Nanobody variants against Helicobacter acylphosphatase

The target is acylphosphatase from Helicobacter, a small enzyme that hydrolyses acyl phosphates. The binder is a nanobody (VHH) of 123 residues.

Target sequence: MKKRCEFLIFGKVQGVGFRRFVKYRVDKLNEESKVLSGNVCNLSDGSVRVIAQGEEEALEKLCKILEIGPIKSEVERIQSREIDIDESLNDFEILR

Starting nanobody: QVQLQESGGGLVQAGGSLRLSCTTSGRTFSIITVSWFRQAPGEEREFVGAIRWAVLRTDYADSVKGRFTISRDNAKNTFYLQMNSLKTEDTAVYYCAARGIFRRGASGEPDYWGQGTQVTVSS

Predicted structure:
């Protein structure tokens, strides 16, 4: 069953290539078949937000990837919550 | 869908040490954070410390920093709370708790709780 999650990532996570890291890793997960859609952006409070939609297993893999982050990052905390499905989601994109 | 079971509580003299265990089972791949809380009779539940599931980063309450350490045994899905230099003020029921990915509730509290284990520090 598809779910949609919002992940808020706190720590040293902006200005360290986090959005590109997430996009790259999601594209790798989507290589064989599209398993995740959504977006990643920086928020004004210094956090990174990832919206992702897919099966539970894909979302679980993504969450573990987010906890690691790119080399220059320090992920201190992740908040996650399930939100309503968005049937219009097709791709995974970096947003401004 | 996640079960947590604490063990290792007991009676210890002030200045002593005790190690608590929290064994996790069920859908543990969905867990983000494992935390320890404590509650003395008549008091509100107090955060003790937390460890992130994947990267093992820890955070502690000021009252226990430097004395308590949280760690994980990957092979056994077990988390430990090592308590050193114990004080009578550390007497409480200690709870293991976890926060998962898939939550819809509005609460800031953990999603899963153990039953608790009593720690009593005598002077």
């Amino acid at each position: 069953m598809k779910k949609r999650c919002e992940f808020l990532i706190f720590g040293k996570v902006q200005g360290v290539g986090f959005r590109r890291f997430v996009k790259y890793r999601v594209d790798k997960l989507n290589e064989e078949s599209k398993v995740l859609s959504g977006n990643v952006c920086n928020l004004s409070d210094g956090s990174v937000r990832v919206i992702a939609q897919g099966e539970e297993e894909a979302l679980e893999k993504l969450c573990k990837i987010l906890e690691i982050g790119p080399i220059k990052s320090e992920v201190e905390r992740i908040q996650s919550r399930e939100i309503d499905i968005d049937e219009s989601l097709n791709d995974f994109e970096i947003l401004r | 869908q996640v079960q947590l079971q604490e063990s290792g509580g007991g009676l210890v003299q002030a200045g002593g040490s005790l190690r608590l265990s929290c064994t996790t089972s069920g859908r543990t791949f969905s867990i983000i954070t494992v935390s320890w809380f404590r509650q003395a009779p008549g008091e509100e539940r107090e955060f003790v410390g937390a460890i992130r599931w994947a990267v093992l980063r820890t955070d502690y309450a000021d009252s226990v920093k430097g004395r308590f350490t949280i760690s994980r045994d990957n092979a056994k899905n077990t988390f430990y709370l090592q308590m050193n230099s114990l004080k009578t003020e550390d007497t409480a029921v200690y709870y293991c708790a976890a926060r998962g990915i898939f939550r819809r509730g509005a609460s800031g509290e953990p999603d899963y709780w153990g039953q608790g284990t009593q720690v009593t520090v005598s002077s």

The site spans a helix, from target E56 to I68, and the neighbouring strands, from target K3 to L8 and V75 to E82. It is rich in charged side chains but also offers nonpolar ones, including target F7, L8, L59 and C63. Numbering is sequential along each chain and follows no antibody scheme, and residues belong to the binder unless marked as the target's.

Nothing here is measured in a lab: the structures are predicted, and each effect is judged from a model's assessment of the interface. Each design is made from the best one so far, called the reference, and compared with it. The starting nanobody is the first reference.

Once R104->Q is in the sequence, predicted affinity is far lower. In the reference, this CDR3 arginine lies against target E82 and forms a salt bridge with target D84. With glutamine, the nanobody has no reliable placement on the target. Losing a positive charge beside these acidic residues is a plausible cause.

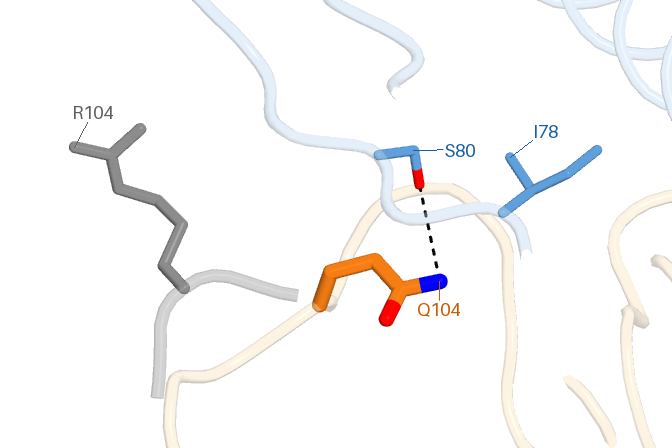
R104->Q near target I78 and S80, with the old binder laid onto the new pose; in close-ups the old side chain is gray, the new one orange and target residues blue. These views use one predicted model apiece and draw its polar contacts as dashes; the discussion ignores those that don't recur across predictions.

The replacement R104->Y is predicted to underperform the reference by a wide margin. Again the binding pose is too uncertain for contacts to be read. An aromatic ring could offer packing but no salt bridge to target D84, which suggests that bulk cannot stand in for the arginine.

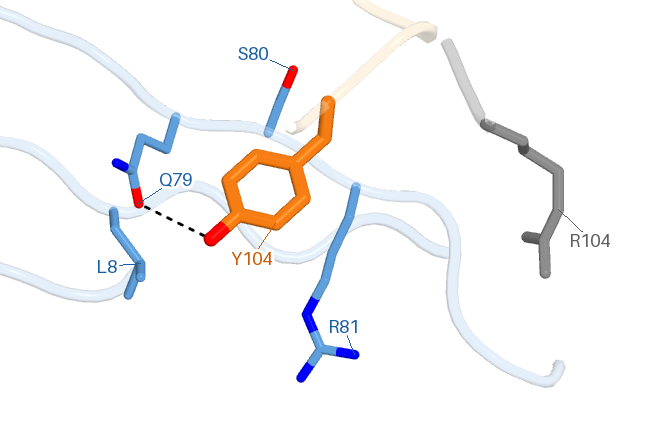
R104->Y with target L8, Q79, S80 and R81, the old binder laid onto the new pose.

The complex bearing A106->F is predicted to be tighter than the reference complex. Alanine at this CDR3 position makes no lasting contact, whereas phenylalanine lies across target E6, L8, Q79, S80 and R81. R99 also gains a hydrogen bond to the backbone of target I78. The ring probably covers a stretch of sheet that a methyl group cannot reach. This design becomes the reference.

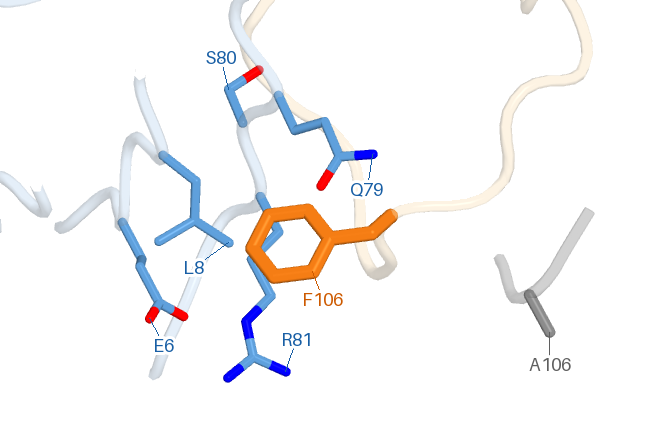
A106->F with target E6, L8, Q79, S80 and R81, the old binder laid onto the new pose.

With F29->S in the sequence, affinity is expected to be higher. In CDR1, phenylalanine rests against target E60, while serine forms a hydrogen bond to it. Both keep a backbone hydrogen bond to target K64. A polar side chain seems to suit this charged face of the helix better than a hydrophobic ring. S29 is carried forward.

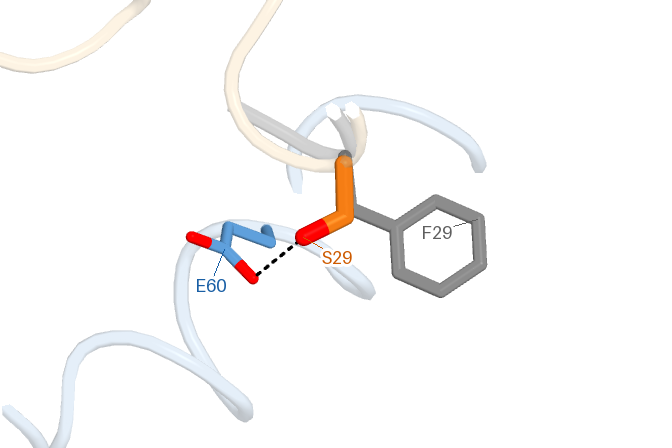
F29->S beside target E60.

Set against the reference, R57->S is predicted to perform about equally. The CDR2 arginine forms a hydrogen bond to the backbone of target V75, and serine has no consistent contact. That bond apparently adds little, and the reference keeps R57.

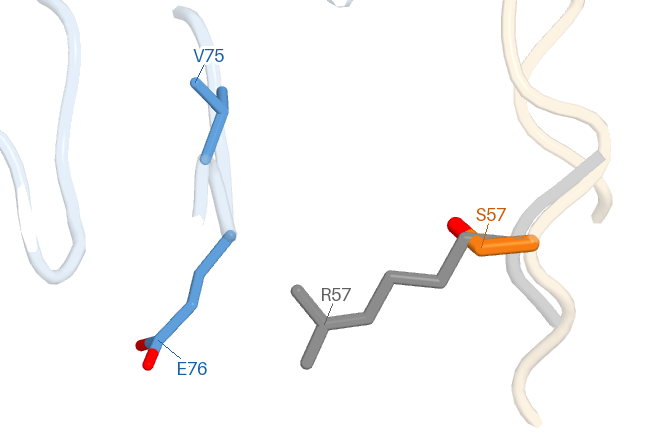
R57->S with target V75 and E76.

The modelled complex with R104->G is looser than that of the reference. By now the arginine only brushes target R81 and E82, and glycine grazes target R81 alone. Next door, R103 loses its backbone-to-backbone hydrogen bond with target E82. Besides removing a charge, glycine may leave the loop too flexible to stay paired with the target strand. R104 stays.

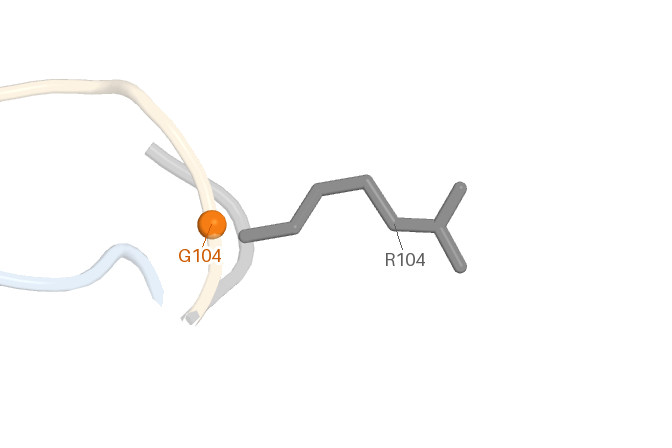
R104->G, with no target residue close enough to be drawn.

Once I32->V is introduced, computed affinity falls. Isoleucine in CDR1 sits against target C63, while valine, one carbon smaller, only just reaches target C63 and E67. The position appears to need the longer reach, and the replacement is dropped.

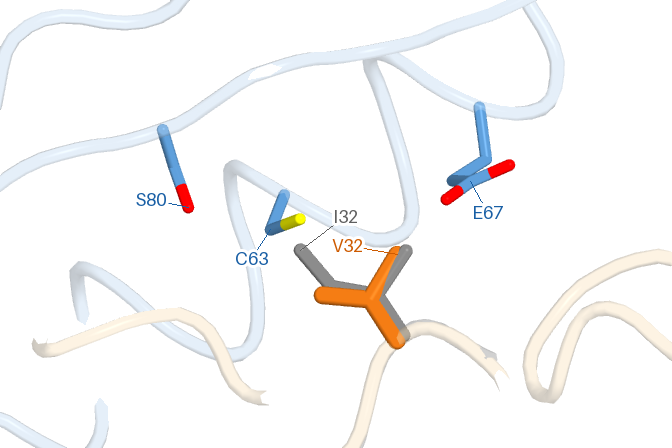
I32->V with target C63, E67 and S80.

The set W53->S, I101->V, R103->Y and F106->W roughly matches the reference in predicted binding. S53 gives up a faint contact with target K64. V101 keeps the packing against target F7 and C63 and the backbone hydrogen bond to target S80, but loses target E60. Y103 preserves the backbone pairing with target E82, and W106 retains only target R81 from the patch that phenylalanine covers.

Elsewhere in this design, R27 gains a salt bridge with target E57, R104 gains packing and a salt bridge with target E82, and V55 loses contact with target I68. Gains and losses may cancel, so no single replacement can be called neutral. The reference is unchanged.

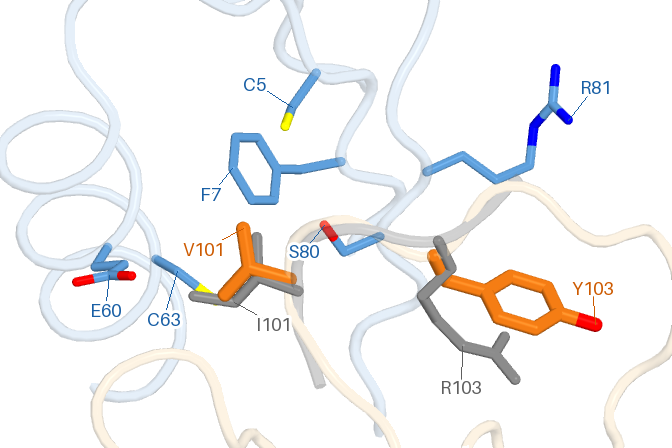
I101->V and R103->Y with target C5, F7, E60, C63, S80 and R81.

The binder bearing R52->D is expected to form a much looser complex. In the reference, this CDR2 arginine makes a salt bridge with target E67, lies against target V75 and forms a hydrogen bond to its backbone. The aspartate design has no dependable pose. A short, negative side chain probably falls short of that backbone and is repelled by target E67. R52 is retained.

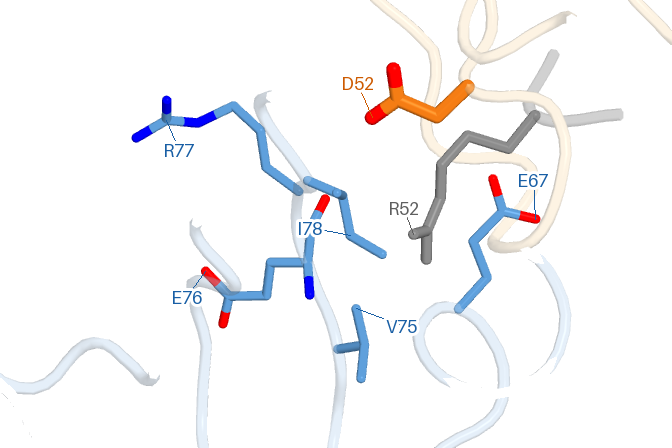
R52->D with target E67, V75, E76, R77 and I78.

With G108->D in place, predicted affinity rises. Glycine at this CDR3 position has no stable contact, and aspartate only skims target R77 and Q79. Such light contacts do not fully explain the gain, though attraction to target R77 or a stiffer loop could contribute. This design becomes the reference.

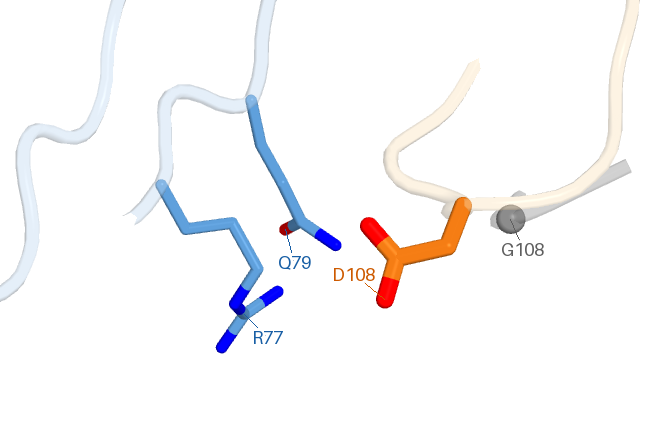
G108->D with target R77 and Q79.

Together, S30->T, I101->T, R104->Q and D108->N fall far below the reference in predicted binding. In the reference, I101 nestles against target F7, E60 and C63, while the other three positions touch the target only lightly. The new design cannot be placed with confidence. R104->Q is a suspect, given its earlier result alone, as is a polar threonine beside target F7, but the effects cannot be separated. None is kept.

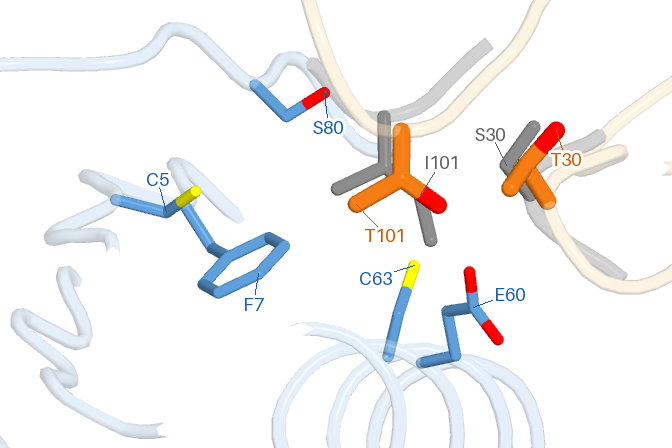
I101->T and S30->T with target C5, F7, E60, C63 and S80.

The complex with S29->K is predicted to be about as tight as the reference complex. Lysine keeps the backbone hydrogen bond to target K64 but lacks serine's hydrogen bond to target E60. That bond therefore looks dispensable, and the earlier gain here may owe more to removing phenylalanine. The reference keeps S29.

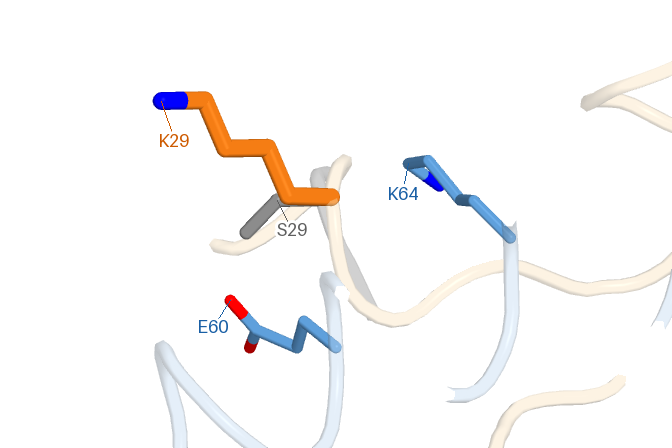
S29->K with target E60 and K64.

Once I101->L is in the sequence, expected affinity is far lower. Leucine keeps the contacts with target F7, E60 and C63 and the backbone hydrogen bond to target S80, and even adds target L59. The contacts do not explain the drop. One possibility is that this spot prefers a nonpolar side chain branched at the beta carbon, as isoleucine and valine are. I101 stays.

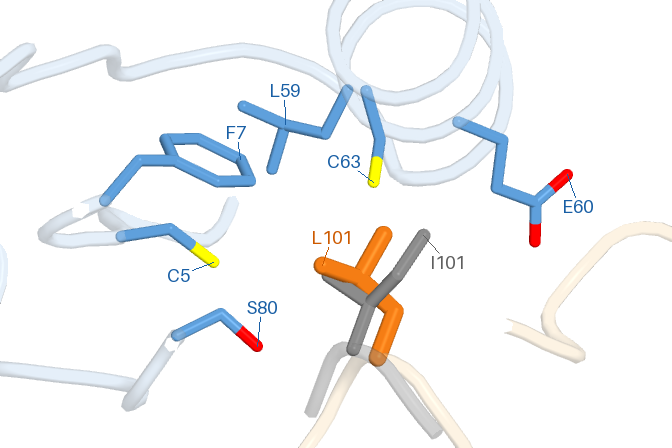
I101->L with target C5, F7, L59, E60, C63 and S80.

The replacement F106->N is computed to trail the reference by a long way. The ring's broad packing across the target strands gives way to a hydrogen bond with target R81. R104 regains contact with target E82 and its salt bridge with target D84, but this does not make up the loss. The surface seems to reward coverage more than a polar bond, and F106 remains.

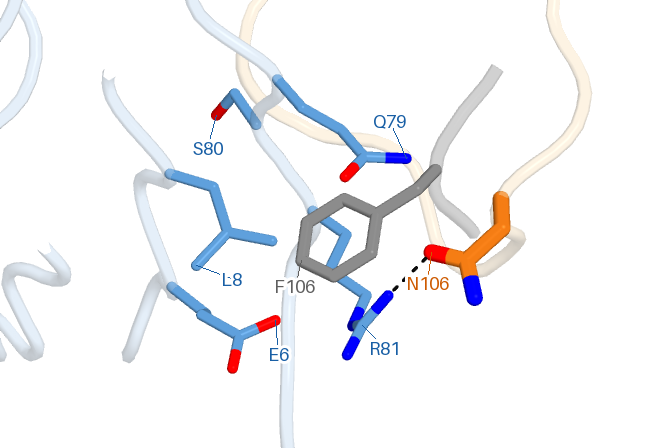
F106->N with target E6, L8, Q79, S80 and R81.

The complex bearing F102->L is modelled as much looser than that of the reference. This CDR3 phenylalanine lies between target K3 and C5 on the strand and target E56, L59 and E60 on the helix. With leucine, no trustworthy pose emerges. Hydrophobicity alone seems insufficient, and the size or flatness of the ring probably matters. F102 is kept.

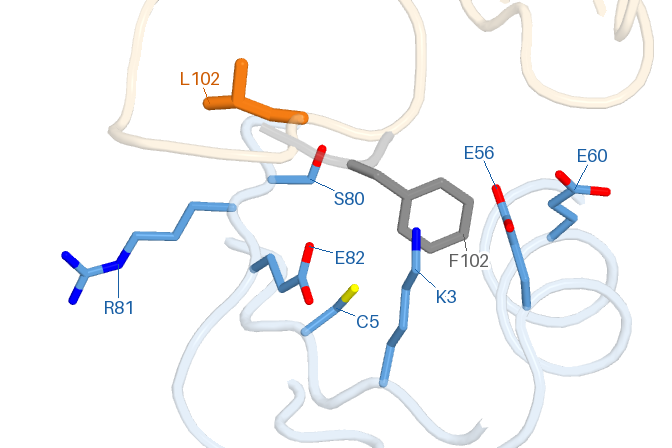
F102->L with target K3, C5, E56, E60, S80, R81 and E82.

With R27->H, S29->R, R103->W and F106->L in the sequence, predicted affinity drops sharply. H27 trades salt bridges with target E56 and E60 for a hydrogen bond to the latter. R29 loses the hydrogen bonds to target E60 and K64 and merely grazes the glutamate. W103 holds the backbone pairing with target E82, but L106 makes no lasting contact.

In the same design, R99 loses its hydrogen bond to target I78, while R104 gains salt bridges with target E82 and D84. The losses on both helix and sheet could contribute, and no one replacement can be singled out. The reference stands.

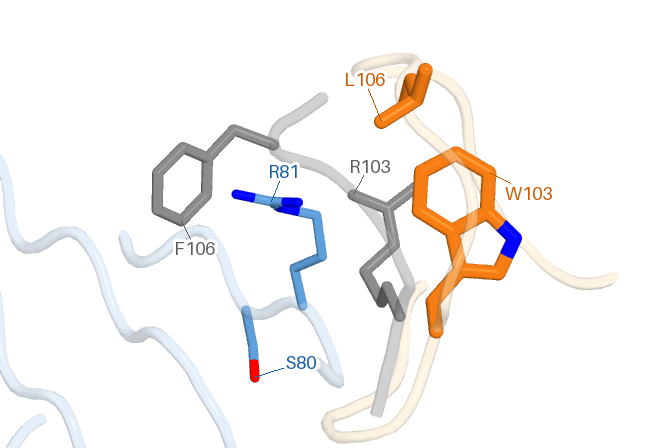
F106->L and R103->W with target S80 and R81, the old binder laid onto the new pose.

The set I32->L, T33->V, R52->Y and V55->S is predicted to outperform the reference. Position 32 shifts from target C63 to target E67 and I78, while position 33 has no steady contact before or after. Y52 gives up the salt bridge with target E67 but lies against target E67 and R77, and its hydrogen bond moves from the backbone of target V75 to that of target I78. S55 loses target I68 but stays against target E67.

Both S55 and A54 gain backbone hydrogen bonds to target E67, and R57 gains a hydrogen bond to the backbone of target E76. CDR2 may sit better between helix and strand, although the credit belongs to the set as a whole. All four replacements are kept.

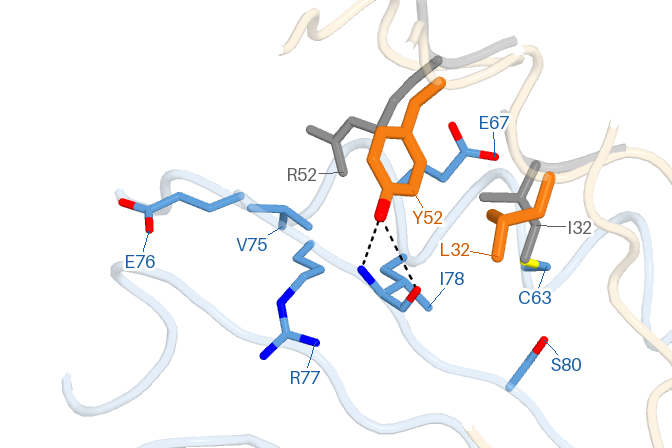
R52->Y and I32->L with target C63, E67, V75, E76, R77, I78 and S80.

The best design overall carries F29->S, I32->L, T33->V, R52->Y, V55->S, A106->F and G108->D. Its predicted binding is far better than that of the starting nanobody, and its interface is modelled with confidence.

Final sequence: QVQLQESGGGLVQAGGSLRLSCTTSGRTSSILVVSWFRQAPGEEREFVGAIYWASLRTDYADSVKGRFTISRDNAKNTFYLQMNSLKTEDTAVYYCAARGIFRRGFSDEPDYWGQGTQVTVSS

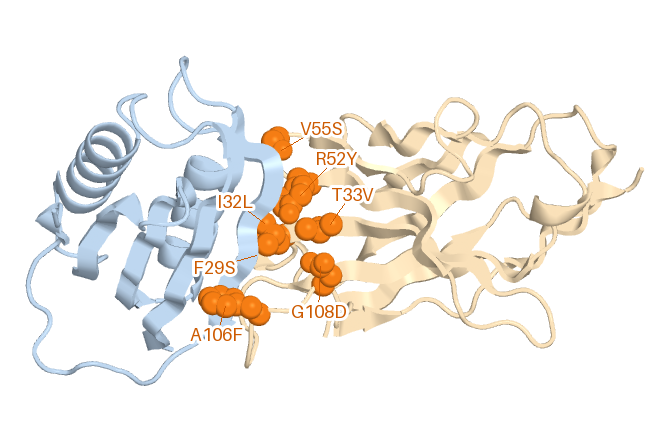
The whole final complex, with the target pale blue, the binder pale orange and side chains that differ from the start as orange spheres.

Against this target, the predictions favor a CDR3 with well-fitted hydrophobic side chains: isoleucine at 101 against target F7 and C63, phenylalanine at 102 between strand and helix, and phenylalanine at 106 across the sheet. Valine at 101 and tryptophan at 106 are tolerated within one combined design. Position 103 pairs with target E82 through its backbone with each side chain tried. Arginine is favored at 104, near target E82 and D84, and aspartate over glycine at 108, near target R77.

In CDR1 and CDR2, the favored designs keep arginine at 27 facing target E56 and E60, though it is never varied alone. They have a polar residue at 29, isoleucine or leucine at 32, and arginine or tyrosine at 52 to reach the target backbone, with L32 and Y52 supported only as part of a set. The predictions argue against leucine at 101 or 102, a small side chain at 106, glutamine, tyrosine or glycine at 104, valine at 32, and aspartate at 52 beside target E67.